# Antibody substitutions at the surface of YafQ

The target was the mRNA interferase toxin YafQ: MMRKISRSSEFKKDYKRVKKGKYRATIDESLVEILDILVNDKPIPPKYFDHPLKGNWRGFRDCHLHPDLLLIYKKVGNTVLELARLGSHSELF

The starting antibody Fv, with its heavy (HC) and light (LC) chains each numbered sequentially, was: VH: EVQLVESGGGLVQPGGSLRLSCAASGFTFSDSHMNWVRQAPGKGLEWVGQIKNKAKGYTTHYAESVKGRFTISRDDSKNSLYLQMNSLKTEDTAVYYCARFSDDPFDPKSYWGQGTTVTVSS VL: DIVMTQTPLSLSVTPGQPASISCKSSQSVNEGPPYFGLNWVLQKPGQSPQRLIYEILLRESGVPDRFSGSGSGTDFTLKISRVEAEDVGVYYCMQDAKGGTFGQGTKLEIK

Structure prediction before any mutation:
Amino acid sequence: MMRKISRSSEFKKDYKRVKKGKYRATIDESLVEILDILVNDKPIPPKYFDHPLKGNWRGFRDCHLHPDLLLIYKKVGNTVLELARLGSHSELF
Amino acid sequence: EVQLVESGGGLVQPGGSLRLSCAASGFTFSDSHMNWVRQAPGKGLEWVGQIKNKAKGYTTHYAESVKGRFTISRDDSKNSLYLQMNSLKTEDTAVYYCARFSDDPFDPKSYWGQGTTVTVSS
Amino acid sequence: DIVMTQTPLSLSVTPGQPASISCKSSQSVNEGPPYFGLNWVLQKPGQSPQRLIYEILLRESGVPDRFSGSGSGTDFTLKISRVEAEDVGVYYCMQDAKGGTFGQGTKLEIK
């Protein structure tokens, strides 16, 4: 039932960048919170403003962990959660 | 079907040496990072060290309690992990487990052997 | 080495009741690799250890969903929503972000 997590190489770089930035003190807590929701297919609270992406990101979703801090992800079948990007709008788009 | 089988344990005097082996089967050993974990009689688990796979350069890491005395090696052609233990102390007395931990989403299972007993005593 | 401190060191639980085990690390376990390097390991009586939880919150294959992990930074928790007789054993938190370290263990018994 619980999805496995797969991380893109870009996400790994994004994470390292965020750990040196404005949200360094809170990113791990907020990531663990949203990942628990996503891997268990729980309802996503409205505060995350979760929505599908279009264009080059078709099939991916965007949720907001903090003001101007986005997680781009995709659920693959019933088994995998793909983490694609983590960052601000200007960093990711 | 997955097996990790440790061998080479026994009785050794302080200051002595002993070499442990771990034979692996049922998974892709060469892709795995491999670990040694020990447990002294009546005590908790203690991580001993790790050796990375070939893609990560076979690099090794050790607990401070064994640094300089223990050496981890592997032979991917034989699906085997080794622990060379030198300058043994009575506090090295333990059951030694061979273990694979994995965060790979496509093969996430961990595996542990049944352990081999090392006794360091006069 | 990072020190992992578990509380309590012993639990006695009535079947069907919840249990909670705390683990504190002396340093953050989210440094280095791009994954959360906090795990929970169970050793049942007379058996080899087995991993229950990895990356703070992910259950190993075959682990019942009554086991859950949480936490971040230096504070972590394992919860068992309803303890069963088969859950007896010693529970260890273990970090693998920087080398490796186990906590002291928490012995869980049925009363």

All structures and binding outcomes described here were predicted by a model, and none was measured.

## The light-chain loops and the target helices

The first mutant, LC L57Y in CDR-L2, was computed to be strongly unfavorable. The leucine had rested against V32 on a target helix, and with tyrosine the antibody could no longer be placed reliably on YafQ. A large, rigid ring probably did not fit there. The starting design remained the parent sequence.

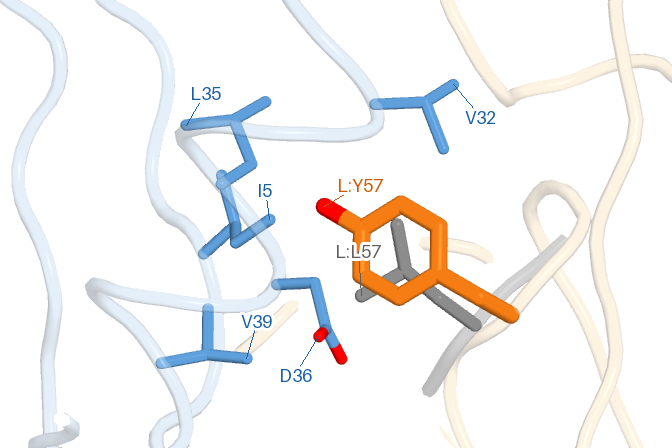
LC L57Y is shown near target V32, L35 and D36, with the old side chain in gray, the new one in orange and target residues in blue. Each close-up shows one of several predicted models, with close polar atoms joined by dashes; the description keeps to bonds found in a majority of the models.

With HC P108G + LC N30F + LC F36Y, predicted affinity again fell sharply. In the parent sequence, HC P108 in CDR-H3 lay against target K4. In CDR-L1, LC N30 hydrogen-bonded to target D28, and LC F36 covered target L31, V32 and L35. The mutant gave no dependable complex. Burying a hydroxyl in that hydrophobic patch may have been costly, as may loosening CDR-H3, but the effects could not be separated.

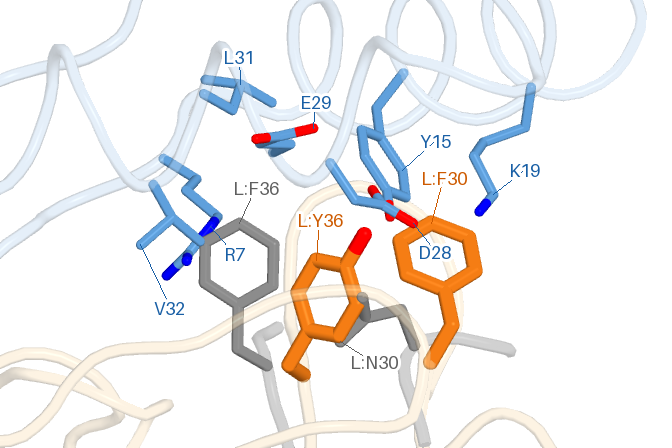
LC F36Y and LC N30F are overlaid on the parent pose near target Y15, D28, L31 and V32.

The CDR-L1 mutant LC N30F + LC P34G + LC F36M was computed to be favorable and became the parent sequence. LC F30 gave up the hydrogen bond but lay across target D28 and V32. LC G34 kept a backbone hydrogen bond to target R7 while releasing target K12, which LC P33 now met. The flexible LC M36 retained only target L35, and LC L57 extended its reach to target L35 and D36. The two loops seemed to have shared out the helix surface more comfortably, though this mutant alone could not assign the credit.

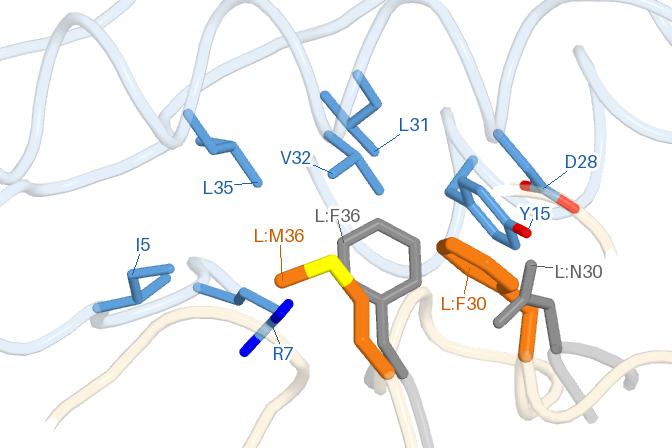
LC F36M and LC N30F are shown with target D28, L31, V32 and L35.

## The periphery and the target's N-terminus

Predicted affinity rose with HC D103T + LC E60D, and both substitutions were carried forward. HC D103 in CDR-H3 had only grazed target I5, and the threonine made no lasting contact. Neither acid at LC 60 in CDR-L2 engaged YafQ, so the contacts did not explain the gain.

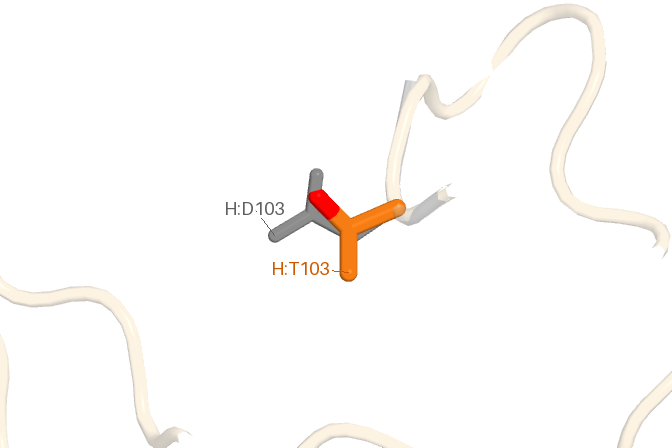
HC D103T is shown with no target residue near enough to draw.

LC R59F, in CDR-L2, brought a steep fall in predicted affinity. The arginine had leaned on M2 in the target's N-terminal loop, and with phenylalanine no convincing binding mode emerged. Although methionine is hydrophobic, this spot may have suited a flexible chain with a solvated tip better than a ring.

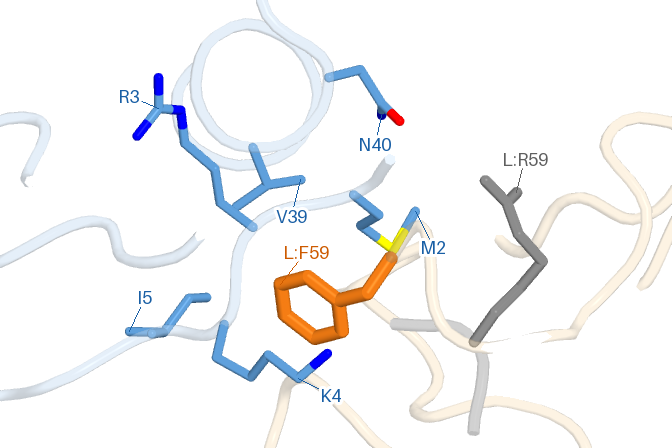
LC R59F is overlaid on the parent pose near target M2, V39 and N40.

## CDR-L1 and CDR-L2 across the helices and strand

LC F30R + LC G32I + LC L57I was computed to be highly unfavorable. No reliable complex remained to inspect. The substitutions removed the ring lying on target D28 and V32, enlarged a glycine that had brushed target Y15 and K16, and moved the branch point of the side chain facing target V32, L35 and D36. Any of these could have spoiled the fit.

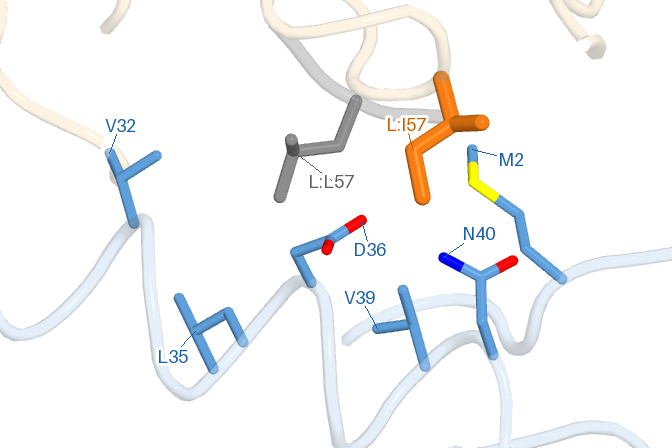
LC L57I is shown with target V32, L35, D36 and V39.

The reversion LC G34P lowered predicted affinity greatly. Proline preserved the backbone hydrogen bond to target R7 and added contacts with target F11, K12 and Y15, while HC P105 in CDR-H3 came away from I5 and S6 on the target strand. This single change showed that the glycine mattered in the parent sequence, perhaps because its small size or backbone freedom let the loop settle.

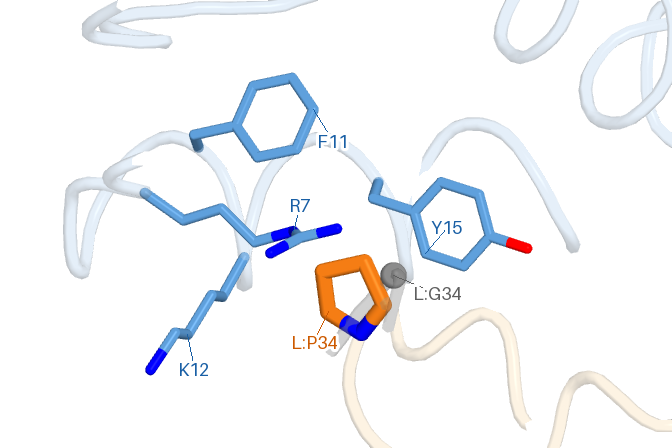
LC G34P is shown among target R7, F11, K12 and Y15.

For LC F30N + LC P33E + LC R59F, the computed effect was very unfavorable. The original residues had met target D28 and V32, target K12 and target M2, respectively, and the mutant's placement was uncertain. Since LC R59F had been damaging alone, little could be concluded about the other two substitutions.

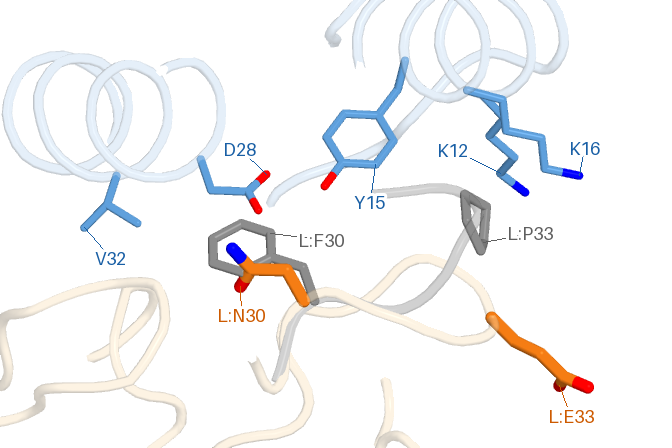
LC P33E and LC F30N are overlaid on the parent pose near target K12, Y15, D28 and V32.

Predicted affinity fell a long way with LC G32E + LC Y35E + LC R59M. LC E32 lost the glycine's faint contact with target Y15 and K16. LC E35 only skimmed target R7, as the tyrosine had, along with target K12. LC M59 still reached target M2, but HC P105 left the strand and LC L57 lost target L35. Neither new acid formed a salt bridge, suggesting that nearby basic residues were not enough to reward added negative charge.

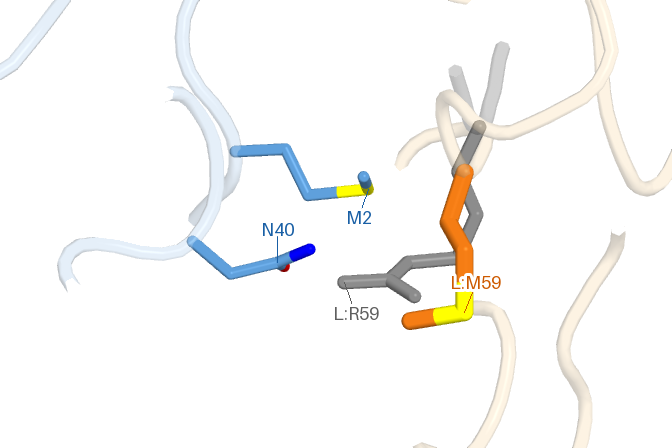
LC R59M is shown beside target M2 and N40.

LC F30Y + LC G34T was also computed to be strongly unfavorable. The tyrosine kept target D28 but lost target V32, while the threonine held the backbone bond to target R7 and pressed on target K12. LC P33 gained target K16 and framework residue LC S72 gained target D28, but LC M36 lost target L35 and HC P105 left the strand. Trading hydrophobic packing for contacts with charged surface residues may have been the cost, with either substitution a possible cause.

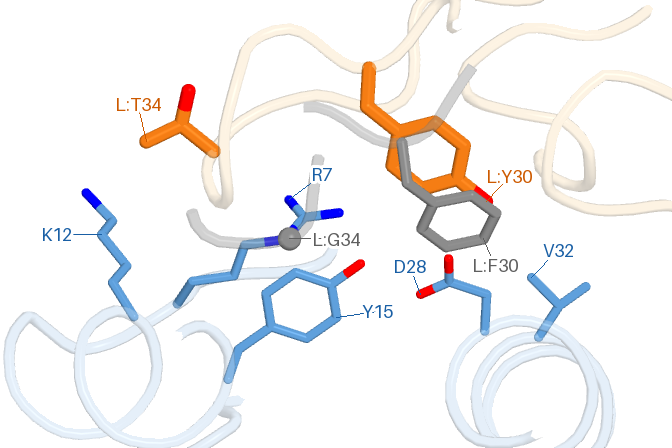
LC F30Y and LC G34T are shown with target R7, K12, D28 and V32.

A large drop in predicted affinity followed HC P105N + LC E31A + LC E55I. In the parent sequence, HC P105 sat on target I5 and S6, LC E31 grazed target Y15, and LC E55 in CDR-L2 formed a salt bridge with target R7. The mutant had no well-defined position on YafQ. Removal of the charge pair was a plausible cause, though it was not tested alone.

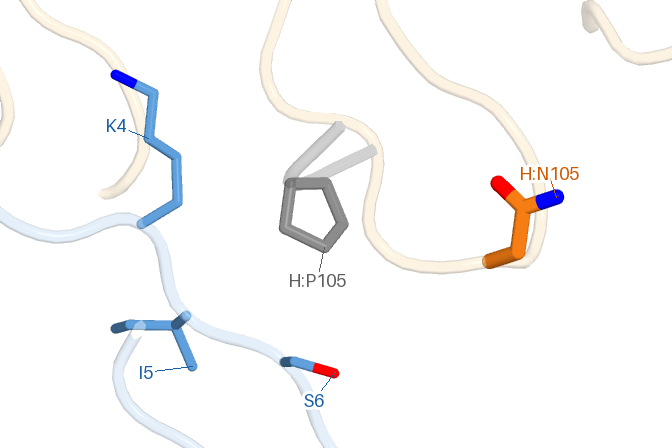
HC P105N is overlaid on the parent pose beside target K4, I5 and S6.

LC L57S was computed to be highly unfavorable. Leucine had spanned target V32, L35 and D36, whereas the serine mutant yielded no trustworthy complex. A small polar side chain probably could not cover that surface. Together with the earlier tyrosine, this suggested a need for both aliphatic character and moderate size.

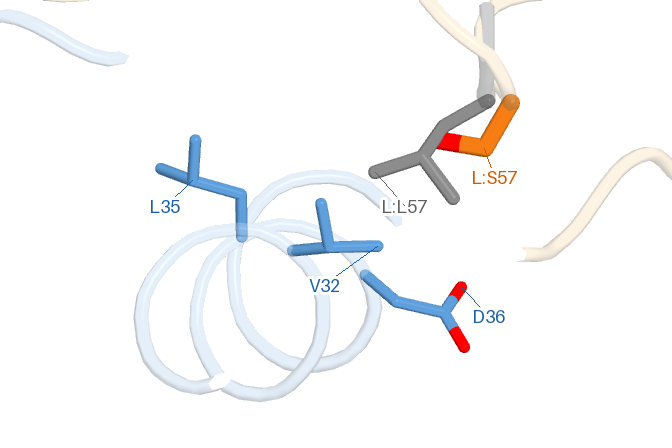
LC L57S is overlaid on the parent pose against target V32, L35 and D36.

With LC P33D + LC G34P + LC Y35D, predicted affinity fell steeply. LC D35 turned a marginal contact with target R7 into a salt bridge, but the antibody shifted. LC 33 lost target K12, LC 34 lost its backbone bond, and HC P105 left the strand. LC S28 now hydrogen-bonded to target D28, and LC F30 reached target Y15 and L31. These gains evidently did not compensate, and the proline, already harmful alone, was a likely contributor.

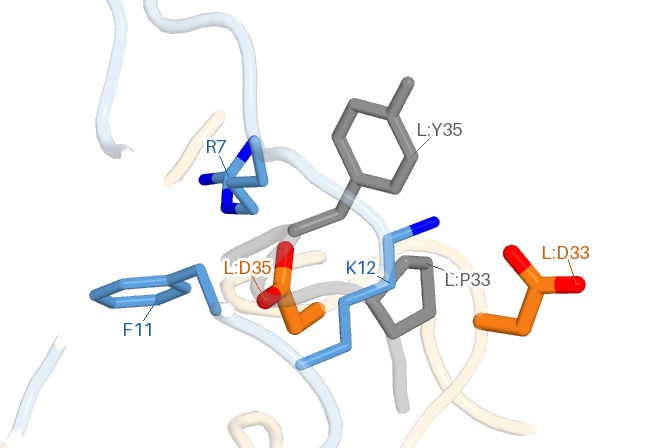
LC P33D and LC Y35D are shown near target R7, F11 and K12, with the parent overlaid on the mutant pose.

## Contacts around target M2, K12 and the strand

LC R59S was computed to be unfavorable, though less severely than phenylalanine at that position. Serine scarcely reached target M2, and HC P105 again lost target I5 and S6. The length of arginine probably helped it lie along the methionine, and it stayed in the parent sequence.

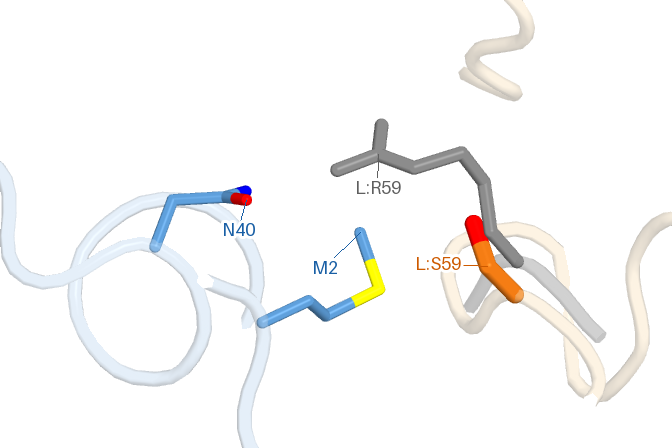
LC R59S is shown beside target M2 and N40.

Predicted affinity fell sharply for LC G34K. The backbone bond to target R7 survived, the lysine lay against target K12, and LC P33 picked up target Y15 and K16. Charge repulsion may have contributed, but uncharged proline had also fared badly, so the simpler inference was that this position tolerated side chains poorly.

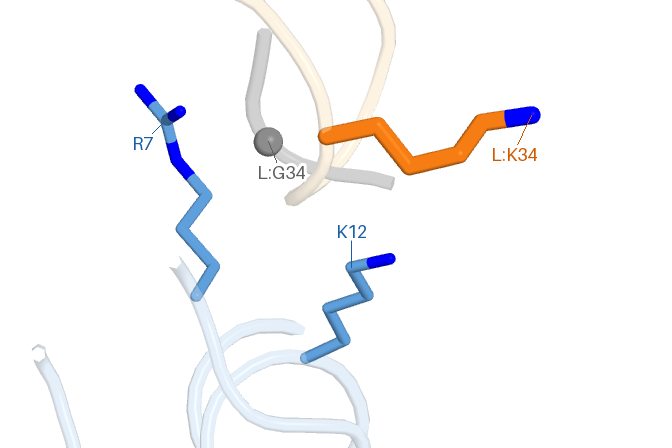
LC G34K is shown near target R7 and K12, with the parent overlaid on the mutant pose.

On its own, LC P33D was computed to be favorable, and it joined the parent sequence. Aspartate rested against target K12 just as proline had. No salt bridge appeared, but an acid plausibly complemented this lysine-rich helix. The same substitution had been part of a much poorer triple mutant, where LC G34P and LC Y35D had apparently masked its value.

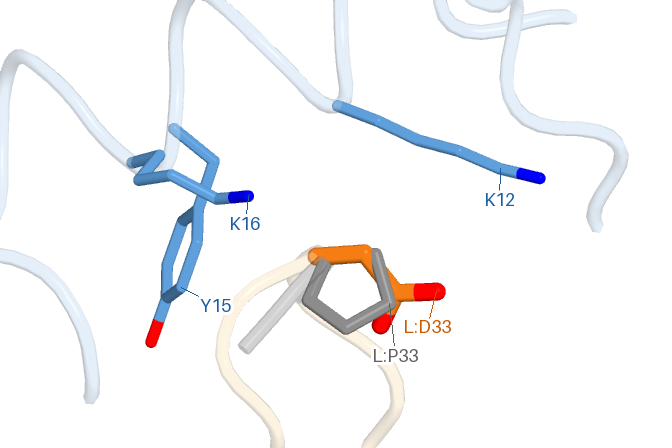
LC P33D is shown with target K12, Y15 and K16.

HC P105T left predicted affinity essentially unchanged and was not kept. Threonine gave up the proline's contacts with target I5 and S6 and made no stable new ones. Their loss in earlier mutants was therefore more likely a sign of altered seating than the main cause of those declines.

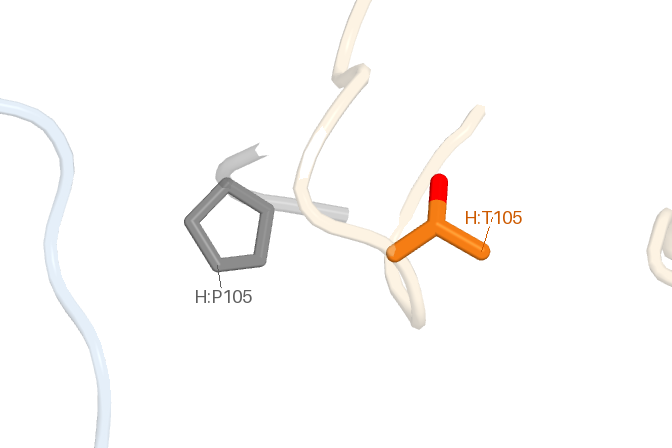
HC P105T is shown with the parent overlaid on the mutant pose and no target residue near enough to draw.

LC D33L + LC E55Y was computed to be strongly unfavorable. It removed both the acid beside target K12 and the acid paired with target R7, and no credible complex formed. Lost charge complementarity was a reasonable explanation, although the share of each substitution remained unknown.

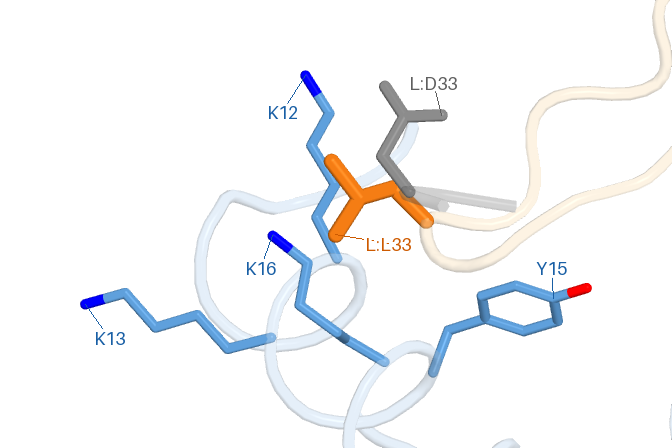
LC D33L is overlaid on the parent pose near target K12, K13, Y15 and K16.

## The whole interface

The highest-ranked design carried HC D103T + LC N30F + LC P33D + LC P34G + LC F36M + LC E60D. Its predicted affinity was far above that of the starting design, and its interface was modelled with confidence.

Its sequence was: VH: EVQLVESGGGLVQPGGSLRLSCAASGFTFSDSHMNWVRQAPGKGLEWVGQIKNKAKGYTTHYAESVKGRFTISRDDSKNSLYLQMNSLKTEDTAVYYCARFSTDPFDPKSYWGQGTTVTVSS VL: DIVMTQTPLSLSVTPGQPASISCKSSQSVFEGDGYMGLNWVLQKPGQSPQRLIYEILLRDSGVPDRFSGSGSGTDFTLKISRVEAEDVGVYYCMQDAKGGTFGQGTKLEIK

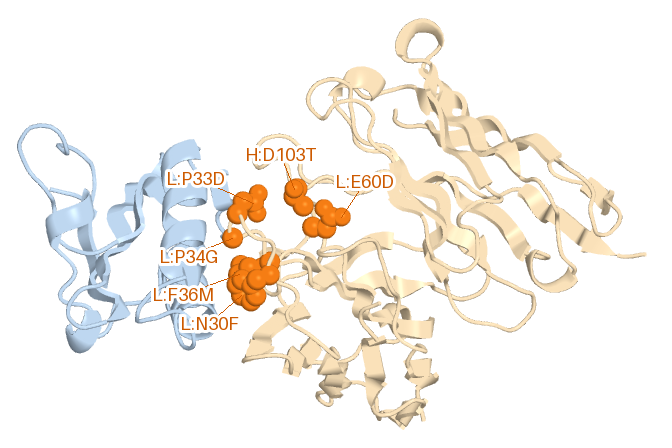
The whole final complex is shown with YafQ in pale blue, the antibody in pale orange and the side chains that differ from the start as orange spheres.

The predictions favored an interface carried mainly by the light chain, with closely fitted hydrophobic side chains along the target helix from D28 to V39. Leucine at LC 57 had the most direct support. Phenylalanine at LC 30 and methionine at LC 36 were favorable as part of a group, and LC L58, never varied, joined target M2, I5 and V39. Toward the basic surface, the predictions preferred aspartate at LC 33 beside target K12, glycine at LC 34 with its backbone bonded to target R7, and glutamate at LC 55 paired with the same arginine, although that glutamate was only replaced in combinations. Arginine suited LC 59 beside target M2. On the target strand, HC P108 met K4, while the contact from HC P105 appeared dispensable.

The substitutions to avoid, by these predictions, were a bulky aromatic or small polar residue at LC 57, a ring or short side chain at LC 59, and replacements of the glycine at LC 34. Extra contacts, even a new salt bridge, did not raise predicted affinity in any mutant that gave up that glycine.